Student: What are we starting from?

The target, an RNA 2',3'-cyclic phosphodiesterase from candidate division Zixibacteria: MRTFIAVDLPQEVKQKIDAVSSSLRKYGGRVSWVRAANLHLTLKFLGEIEEGLLPDLKRALEERLSQVSKFEFSLKDLGAFPNFHKPRVIWVGIDSGAKELTDLAIKVDEATHSLGFEKENRPFSAHLTIARVKDPRTTSNLMPEVQNTLFDSEPIQAEDVIIMKSQLTPHGAIYTPLAEIKLQ

The starting design, a 64-residue minibinder: MRREEVKRILMDEYGFNEEEAEVSAEMLLELVQLGKGVDPVKVAYIKSFLLPEEFEKLLRRVRQ

Backbone model:
């Protein structure tokens, strides 16, 4: 089963982001907007794993995360990758708590490495993808509005880490929580 | 072309996240090597992110 490890977002935060995305759809473009239910912060993607590994994965994460305190983070503003002129991705940034999210991602990487998963060779970059741009040439009306959109969230409590199953369909991915690992 | 290099291209040039890049790299390599037996769900998945000409350009790059 395809599996990743993430921090989930409160429903009200997902709804606020969905409202922003809905208001931006009016400016057109060949853009796929992430559904509210699929919004999350990925800490590590594991790829295809055997279902029988799940108990060991949960235990390794519990052991590694047992000393990690709950923390707060917040979302702020919109960005584009690689830039606003030829965008491929539209994302929401992290205002506070980016260091804590990075430290959490490092501990997750260490826990999974103890089970034989490869270490991440890219620095963790905390951001929340909200849209993918299929054709940048169609976004000339959209991207100025993205750039001018102000967004911020109330503080979000990071209380747990979720092991997620990803199932690919012709219409996108379906995510199912498999396990929850509480922070202290 | 090796899988990790294909993944890097997808992430760096096309903005794929790691899951998308892994699935797409696997599928691109299977298409180049086998041409048959590739899961059509995977093919539809990668094509949802790319223009037809981008897809063909990626296939040519992977063959090199």
């Amino acid at each position: 089963m395809r599996t990743f490890i993430a921090v989930d977002l409160p429903q009200e935060v997902k709804q606020k982001i969905d409202a922003v995305s809905s208001s931006l759809r009016k400016y057109g473009g060949r853009v796929s907007w992430v559904r509210a239910a699929n919004l999350h912060l990925t800490l590590k993607f594991l790829g295809e794993i055997e279902e029988g590994l799940l108990p060991d994965l949960k235990r390794a994460l519990e052991e590694r995360l047992s000393q990690v305190s709950k923390f707060e983070f917040s979302l702020k503003d919109l960005g584009a990758f690689p830039n606003f002129h030829k965008p491929r991705v539209i994302w929401v940034g992290i205002d506070s708590g980016a260091k804590e999210l990075t430290d959490l991602a490092i501990k997750v990487d260490e826990a999974t490495h103890s089970l034989g998963f490869e270490k991440e060779n890219r620095p963790f970059s905390a951001h929340l993808t909200i849209a993918r741009v299929k054709d940048p040439r169609t976004t000339s009306n959209l991207m100025p509005e993205v750039q001018n959109t102000l967004f911020d969230s109330e503080p979000i409590q990071a209380e747990d880490v979720i092991i997620m199953k990803s199932q690919l369909t012709p219409h996108g991915a379906i995510y199912t929580p498999l396990a929850e690992i509480k922070l202290q | 072309m090796r899988r990790e290099e294909v993944k890097r291209i997808l992430m760096d040039e096309y903005g794929f996240n790691e899951e998308e890049a892994e699935v797409s790299a696997e599928m691109l390599l299977e298409l180049v090597q086998l041409g048959k037996g590739v899961d059509p769900v995977k093919v539809a998945y990668i094509k949802s992110f790319l223009l037809p000409e981008e897809f063909e350009k990626l296939l040519r790059r992977v063959r090199q």

How does it sit?

Tutor: Its four helices meet a surface rich in arginine. Binder Asp12, Glu20, Glu22, Glu53 and Glu54 form salt bridges with target Arg122, Arg132, Arg2, Arg137 and Arg88, respectively. The second helix covers target Phe45, and the third reaches target Leu168 through Pro170. All structures and outcomes here come from computation, without experimental testing.

Student: Binder Gly15, in a loop, makes a backbone hydrogen bond to target Arg132. Which better describes the Gly15→Tyr variant, a stronger binder or a weaker one?

Tutor: A much stronger one, by prediction. Tyr15 keeps that bond and lays its ring against target Phe81, Pro82 and Arg88, probably burying surface that glycine leaves uncovered. This becomes the parent sequence, against which the next variant is judged.

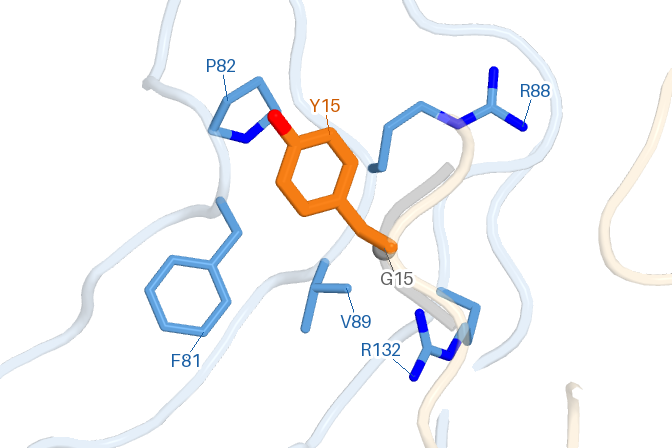
Gly15→Tyr near target Phe81, Pro82, Arg88, Val89 and Arg132, with the old side chain gray, the new one orange and target residues blue. These views use one predicted model apiece and draw its polar contacts as dashes; only those that persist from model to model count as bonds in the text.

Student: Loop residue Phe16 grazes target Arg132, and Glu26 in the second helix grazes target Arg2. Is Phe16→Ile with Glu26→Arg predicted to strengthen or weaken binding?

Tutor: Predicted to weaken it greatly, so the parent stays. Ile16 still only brushes Arg132, binder Glu20 no longer rests against that arginine, and Arg26 puts positive charge near target Arg2. Repulsion is plausible, but either substitution could be responsible.

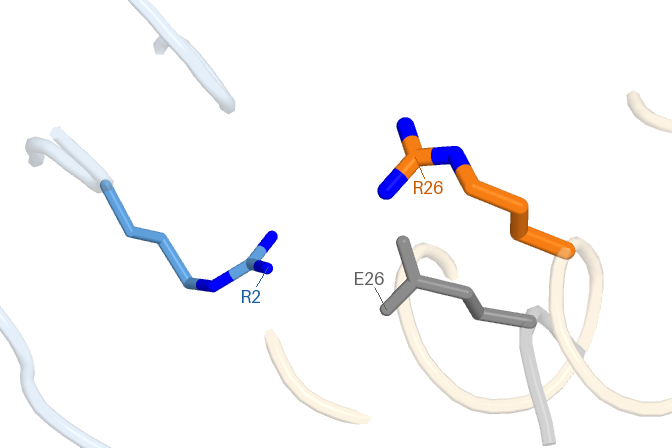
Glu26→Arg beside target Arg2.

Student: Met11 in the first helix contacts target Arg122, Glu22 contacts target Phe45, and Val41 in the third helix contacts target Leu168, Thr169 and Pro170. Could Met11→Asp, Glu22→Arg and Val41→Phe together weaken the interaction?

Tutor: Yes, the prediction is far worse, with no reliable placement of the binder. Another positive charge near target Arg2 or crowding by phenylalanine might contribute, but there are no contacts to check. None is kept.

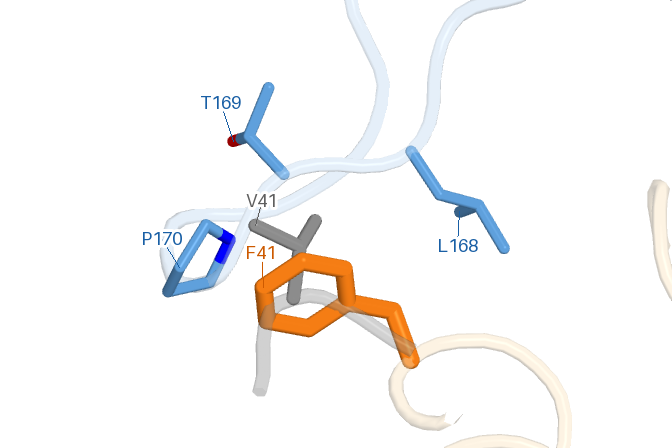
Val41→Phe with target Leu168, Thr169 and Pro170.

Student: Phe49, in the third helix, leans on target Arg132 and hydrogen-bonds through its backbone to target Arg88. True or false: the Phe49→Met variant binds less tightly than the parent.

Tutor: False; predicted binding is roughly equal. Met49 still lies against Arg132, although the backbone bond drops out. A flexible nonpolar chain seems able to replace the ring. The parent keeps Phe49.

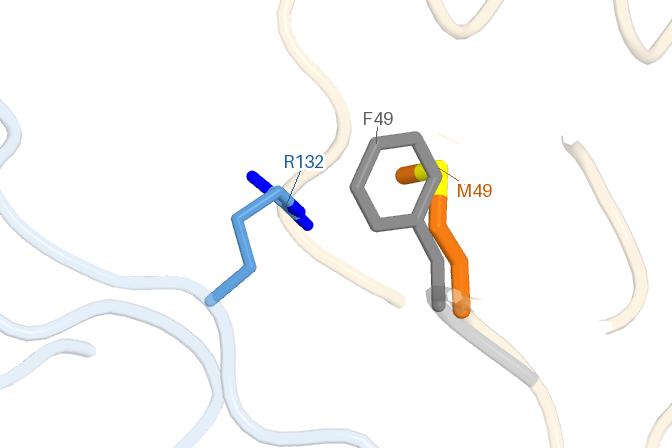
Phe49→Met next to target Arg132.

Student: Glu18, in the second helix, touches target Phe45 and sits near the like charge of target Glu120. Does Glu18→Pro make a stronger binder or a weaker one?

Tutor: Neither; it is modelled as equivalent and is not adopted. Pro18 keeps the Phe45 contact and removes the charge. Proline is often tolerated near a helix's beginning, and the repulsion may have cost little.

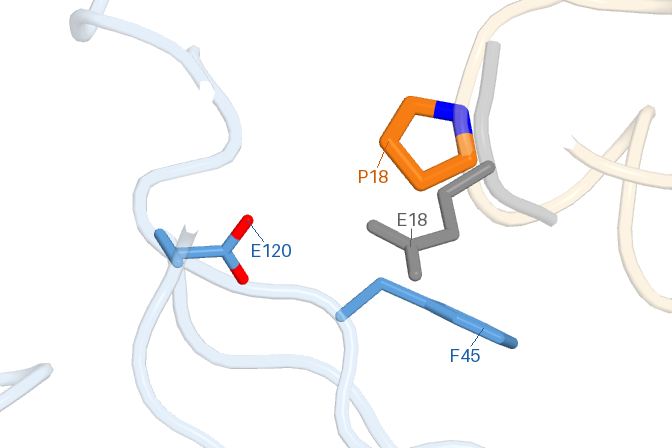
Glu18→Pro with target Phe45 and Glu120.

Student: Tyr15 covers target Phe81, Pro82 and Arg88, while Lys47 in the third helix makes a backbone hydrogen bond to target Lys134. Is Tyr15→Trp with Lys47→Glu predicted to strengthen or weaken binding?

Tutor: Neither; predicted binding stays about the same, and the parent stands. Trp15 makes the same contacts, and Glu47 keeps the backbone bond. Either aromatic ring appears to fit, though the two substitutions could offset each other.

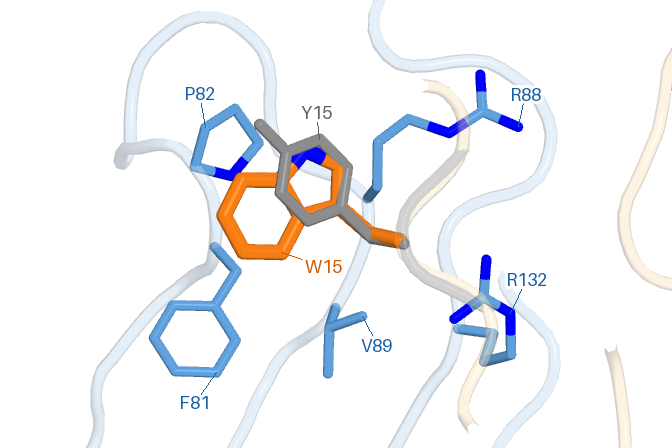
Tyr15→Trp among target Phe81, Pro82, Arg88, Val89 and Arg132.

Student: Could Tyr15→Lys, replacing the ring on that same patch, weaken the interaction?

Tutor: Yes, it is expected to, so tyrosine stays. Lys15 retains target Pro82, Arg88 and the backbone bond to Arg132, but loses Phe81. A slender, positive chain probably suits this partly aromatic, arginine-lined patch less well than a ring.

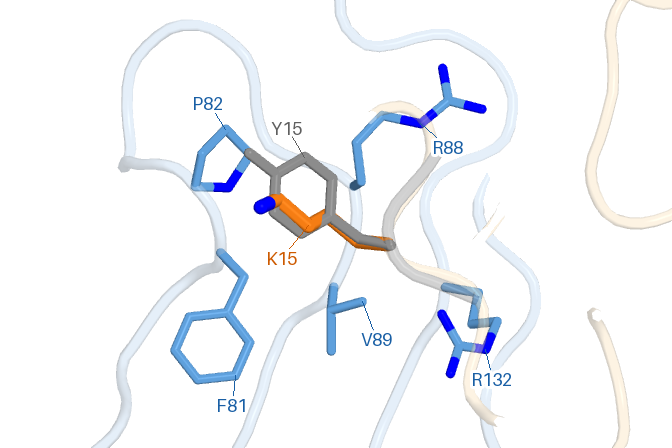
Tyr15→Lys among target Phe81, Pro82, Arg88, Val89 and Arg132.

Student: Glu19, in the second helix, rests on target Phe45 and hydrogen-bonds to target Ser166. True or false: the Glu19→Thr variant binds less tightly.

Tutor: True, far less tightly in the model, and it is set aside. Thr19 still touches Phe45 but loses the hydrogen bond. It is probably too short to reach Ser166, and its branched side chain is less comfortable in a helix.

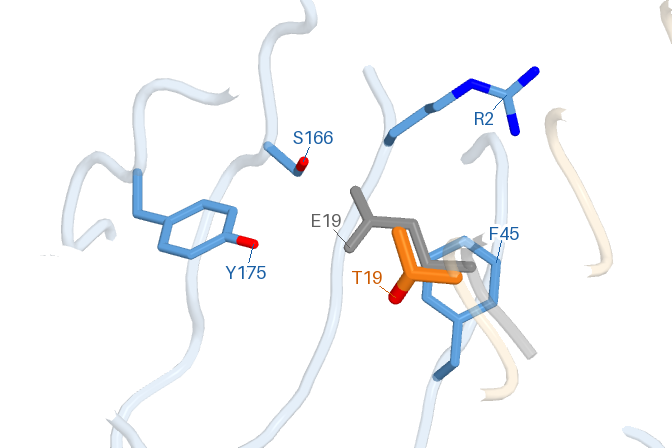
Glu19→Thr with target Arg2, Phe45, Ser166 and Tyr175.

Student: Next, Glu19→Ala at that site comes with Arg8→Gln and Leu50→Ile. Arg8 in the first helix skims target Arg122, and loop residue Leu50 skims target Arg88 and Lys134. Stronger or weaker?

Tutor: Weaker, by prediction, so the parent is unchanged. The glancing contacts persist, and Ala19 keeps Phe45 but loses the Ser166 bond. That loss, shared with threonine, is the likeliest cause, though this variant does not isolate it.

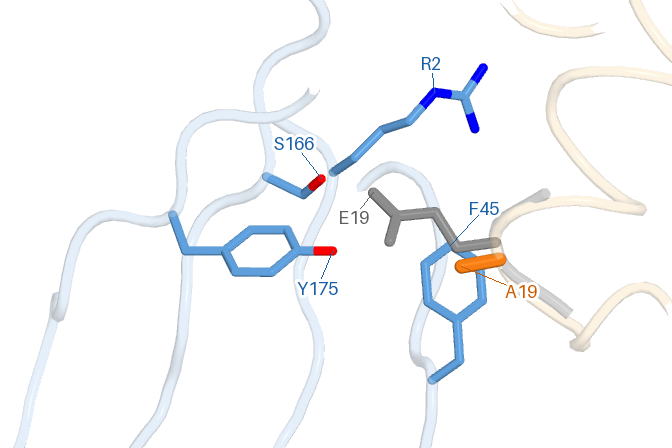
Glu19→Ala with target Arg2, Phe45, Ser166 and Tyr175.

Student: Glu20, in the second helix, lies against target Arg132 in a salt bridge, while loop residue Gly37 has no steady target contact. Is Glu20→Gln with Gly37→Ala predicted to strengthen or weaken binding?

Tutor: Predicted to strengthen it, and both enter the parent sequence. Gln20 stays against Arg132 with a hydrogen bond replacing the salt bridge, and Ala37 remains clear of the target. Alanine might stiffen the loop, but the contacts do not explain the gain.

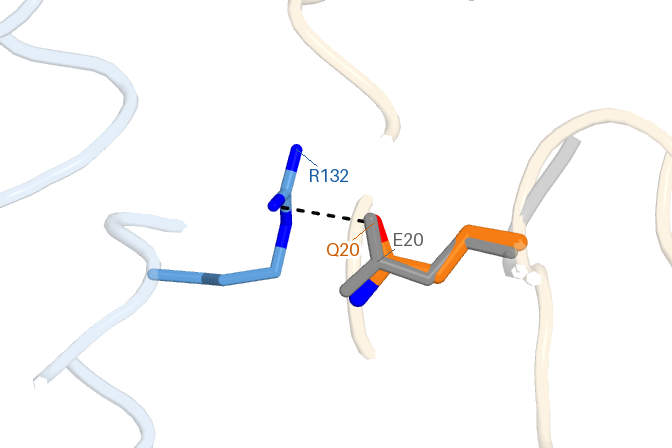
Glu20→Gln beside target Arg132.

Student: Tyr15 holds its patch, and Glu19 now touches target Arg2 and Phe45 and hydrogen-bonds to target Ser166 and Tyr175. Could Tyr15→Glu with Glu19→His weaken the interaction?

Tutor: Yes, severely by prediction, and the model cannot settle on a bound arrangement. Both positions have already proved sensitive on their own, so losing the ring and the carboxylate may each contribute. Neither substitution is kept.

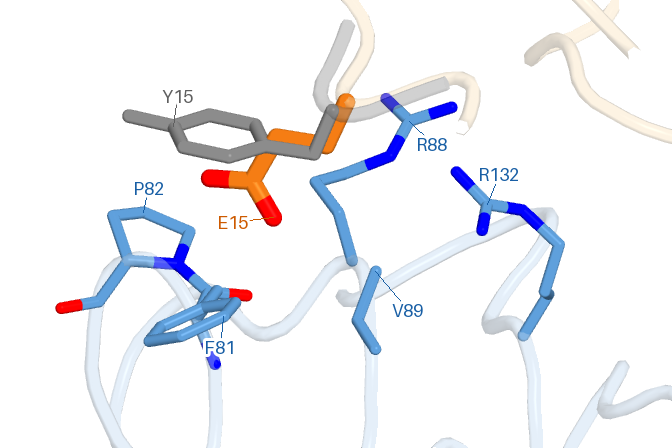
Tyr15→Glu overlaid on the parent's pose, with target Phe81, Pro82, Arg88, Val89 and Arg132.

Student: Glu22 touches target Phe45, Glu30 in the same helix has no steady contact, and Phe49 meets target Arg88 and Arg132. True or false: combining Glu22→Asp, Glu30→Lys and Phe49→Met gives looser binding.

Tutor: False; it is predicted to bind more tightly, and all three join the parent sequence. Asp22 keeps Phe45 and forms a salt bridge with target Arg2, which Glu22 made in the starting design but lacks in the parent. Met49 keeps phenylalanine's contacts, Lys30 makes no lasting ones, and binder Gln20 lets go of Arg132. Since Phe49→Met was neutral earlier, the salt bridge is a reasonable explanation, though unproven.

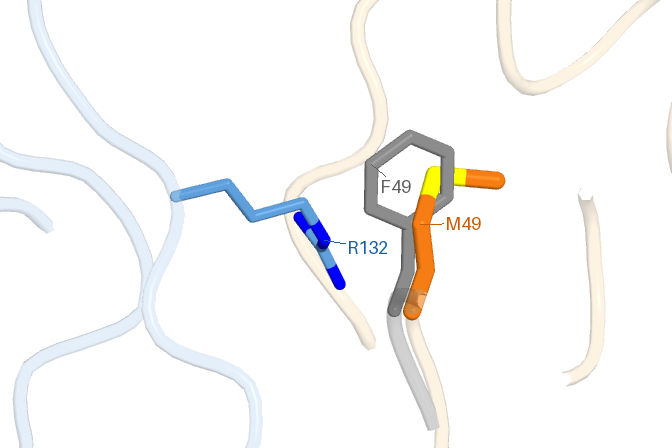
Phe49→Met next to target Arg132.

Student: Glu26 now has no stable contact with the target. Is the Glu26→Asp variant a stronger binder or a weaker one?

Tutor: Neither; predicted binding is equivalent, so Glu26 remains. Asp26 is equally unengaged, and shortening a peripheral side chain while keeping its charge presumably changes little.

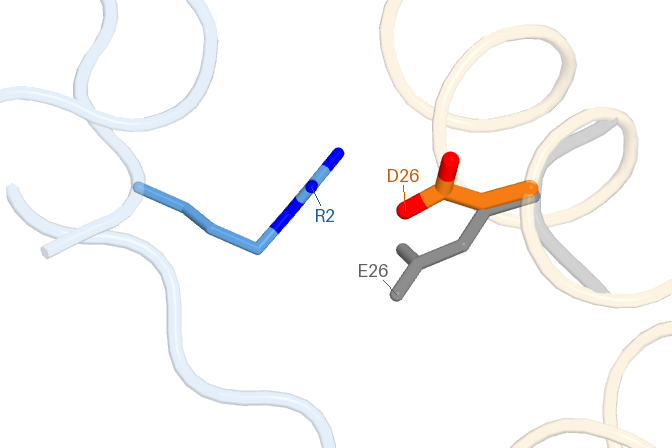
Glu26→Asp near target Arg2.

Student: Tyr15 still covers the patch around target Phe81, and Tyr45 in the third helix rests on target Leu168. Is Tyr15→Gly with Tyr45→Arg predicted to strengthen or weaken binding?

Tutor: Predicted to weaken it sharply, leaving the binder's position uncertain. Reverting to glycine presumably surrenders the earlier gain, and arginine may be a poor partner for leucine, though its share is unknown. Both tyrosines stay.

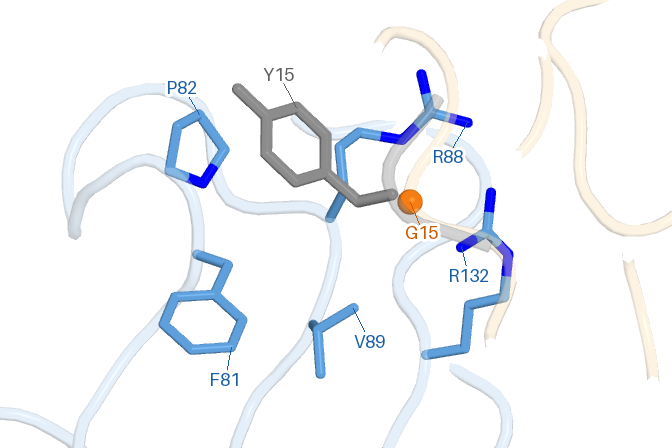
Tyr15→Gly overlaid on the parent's pose, with target Phe81, Pro82, Arg88, Val89 and Arg132.

Student: Lys47 has its backbone bond to target Lys134, Leu50 brushes target Arg88 and Lys134, and Glu54 in the fourth helix pairs with Arg88. Could Lys47→Gln, Leu50→Gln and Glu54→Lys weaken the interaction?

Tutor: Yes, the computed loss is large, and no dependable complex emerges. Reversing a charge opposite Arg88 is the obvious suspect, but the glutamines could matter too. The parent carries on.

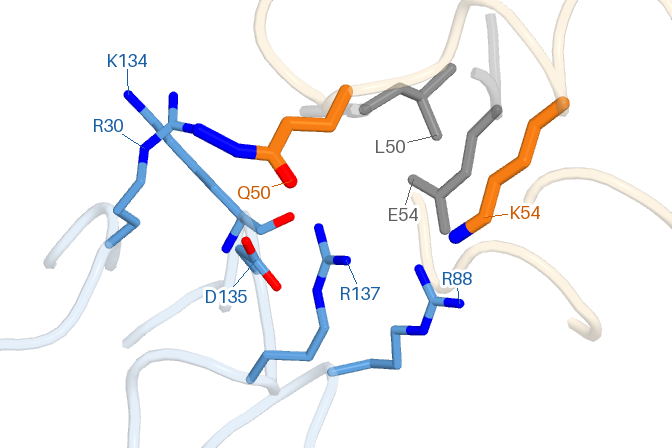
Leu50→Gln and Glu54→Lys with target Arg30, Arg88, Lys134, Asp135 and Arg137.

Student: Take that salt bridge to target Arg88 alone. True or false: the Glu54→Ile variant binds less tightly.

Tutor: True, according to the prediction, so Glu54 stays. Ile54 makes no steady contact, and binder Met49 also loses its backbone bond to Arg88. The glutamate may hold that arginine in position for its other partner.

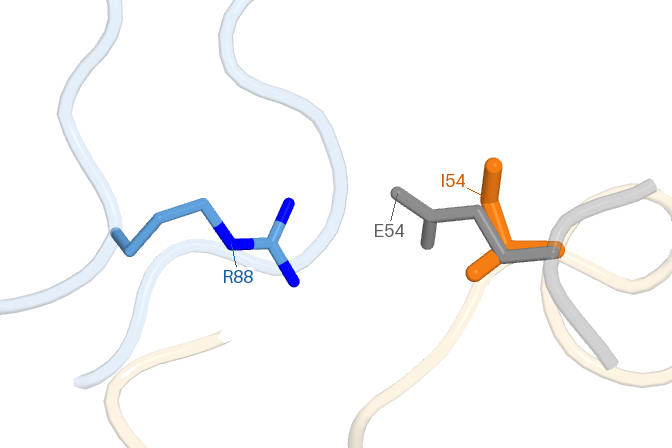
Glu54→Ile beside target Arg88.

Student: Arg8 has only marginal contact with target Arg122. Does Arg8→Gln by itself make a stronger binder or a weaker one?

Tutor: Neither; it is predicted to bind equivalently and is not carried forward. Gln8 gains a hydrogen bond to Arg122, but an exposed bond may offer little over bonding to water. This also suggests it contributed little to the earlier loss alongside Glu19→Ala.

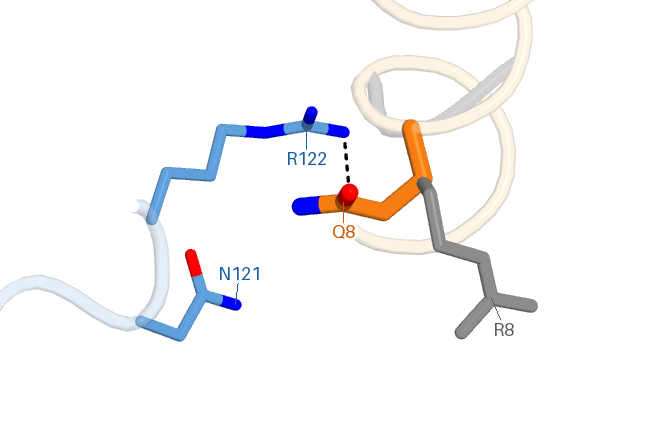
Arg8→Gln with target Asn121 and Arg122.

Student: Which design is best overall?

Tutor: The one carrying Gly15→Tyr, Glu20→Gln, Glu22→Asp, Glu30→Lys, Gly37→Ala and Phe49→Met. Its predicted binding is far better than the starting design's, and its interface is modelled with confidence.

Its sequence: MRREEVKRILMDEYYFNEEQADVSAEMLLKLVQLGKAVDPVKVAYIKSMLLPEEFEKLLRRVRQ

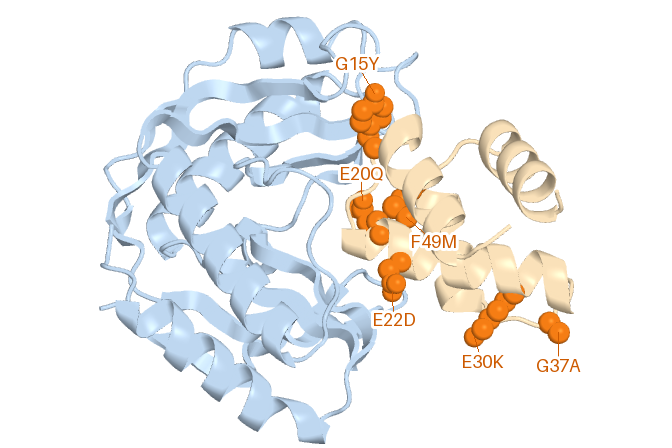
The final complex, with the target pale blue, the binder pale orange and side chains that differ from the start as orange spheres.

Student: So what does this target want from a binder?

Tutor: The predictions favor an aromatic ring at binder position 15, covering target Phe81, Pro82 and Arg88 while the backbone bonds to Arg132. They favor glutamate at 19, reaching target Ser166 and Tyr175, and at 54, pairing with target Arg88. Those three positions have the clearest support.

The best model also places Asp22 against target Arg2, Val41 and Tyr45 against target Leu168, and Asp12 and Glu53 opposite target Arg122 and Arg137, though none is tested alone. Position 49 accepts phenylalanine or methionine, and position 20 need not be charged.

The predictions argue against losing the ring at 15, shortening 19 or removing the acid at 54. More tentatively, they argue against positive charge at 22, 26 or 54, near the target's arginines.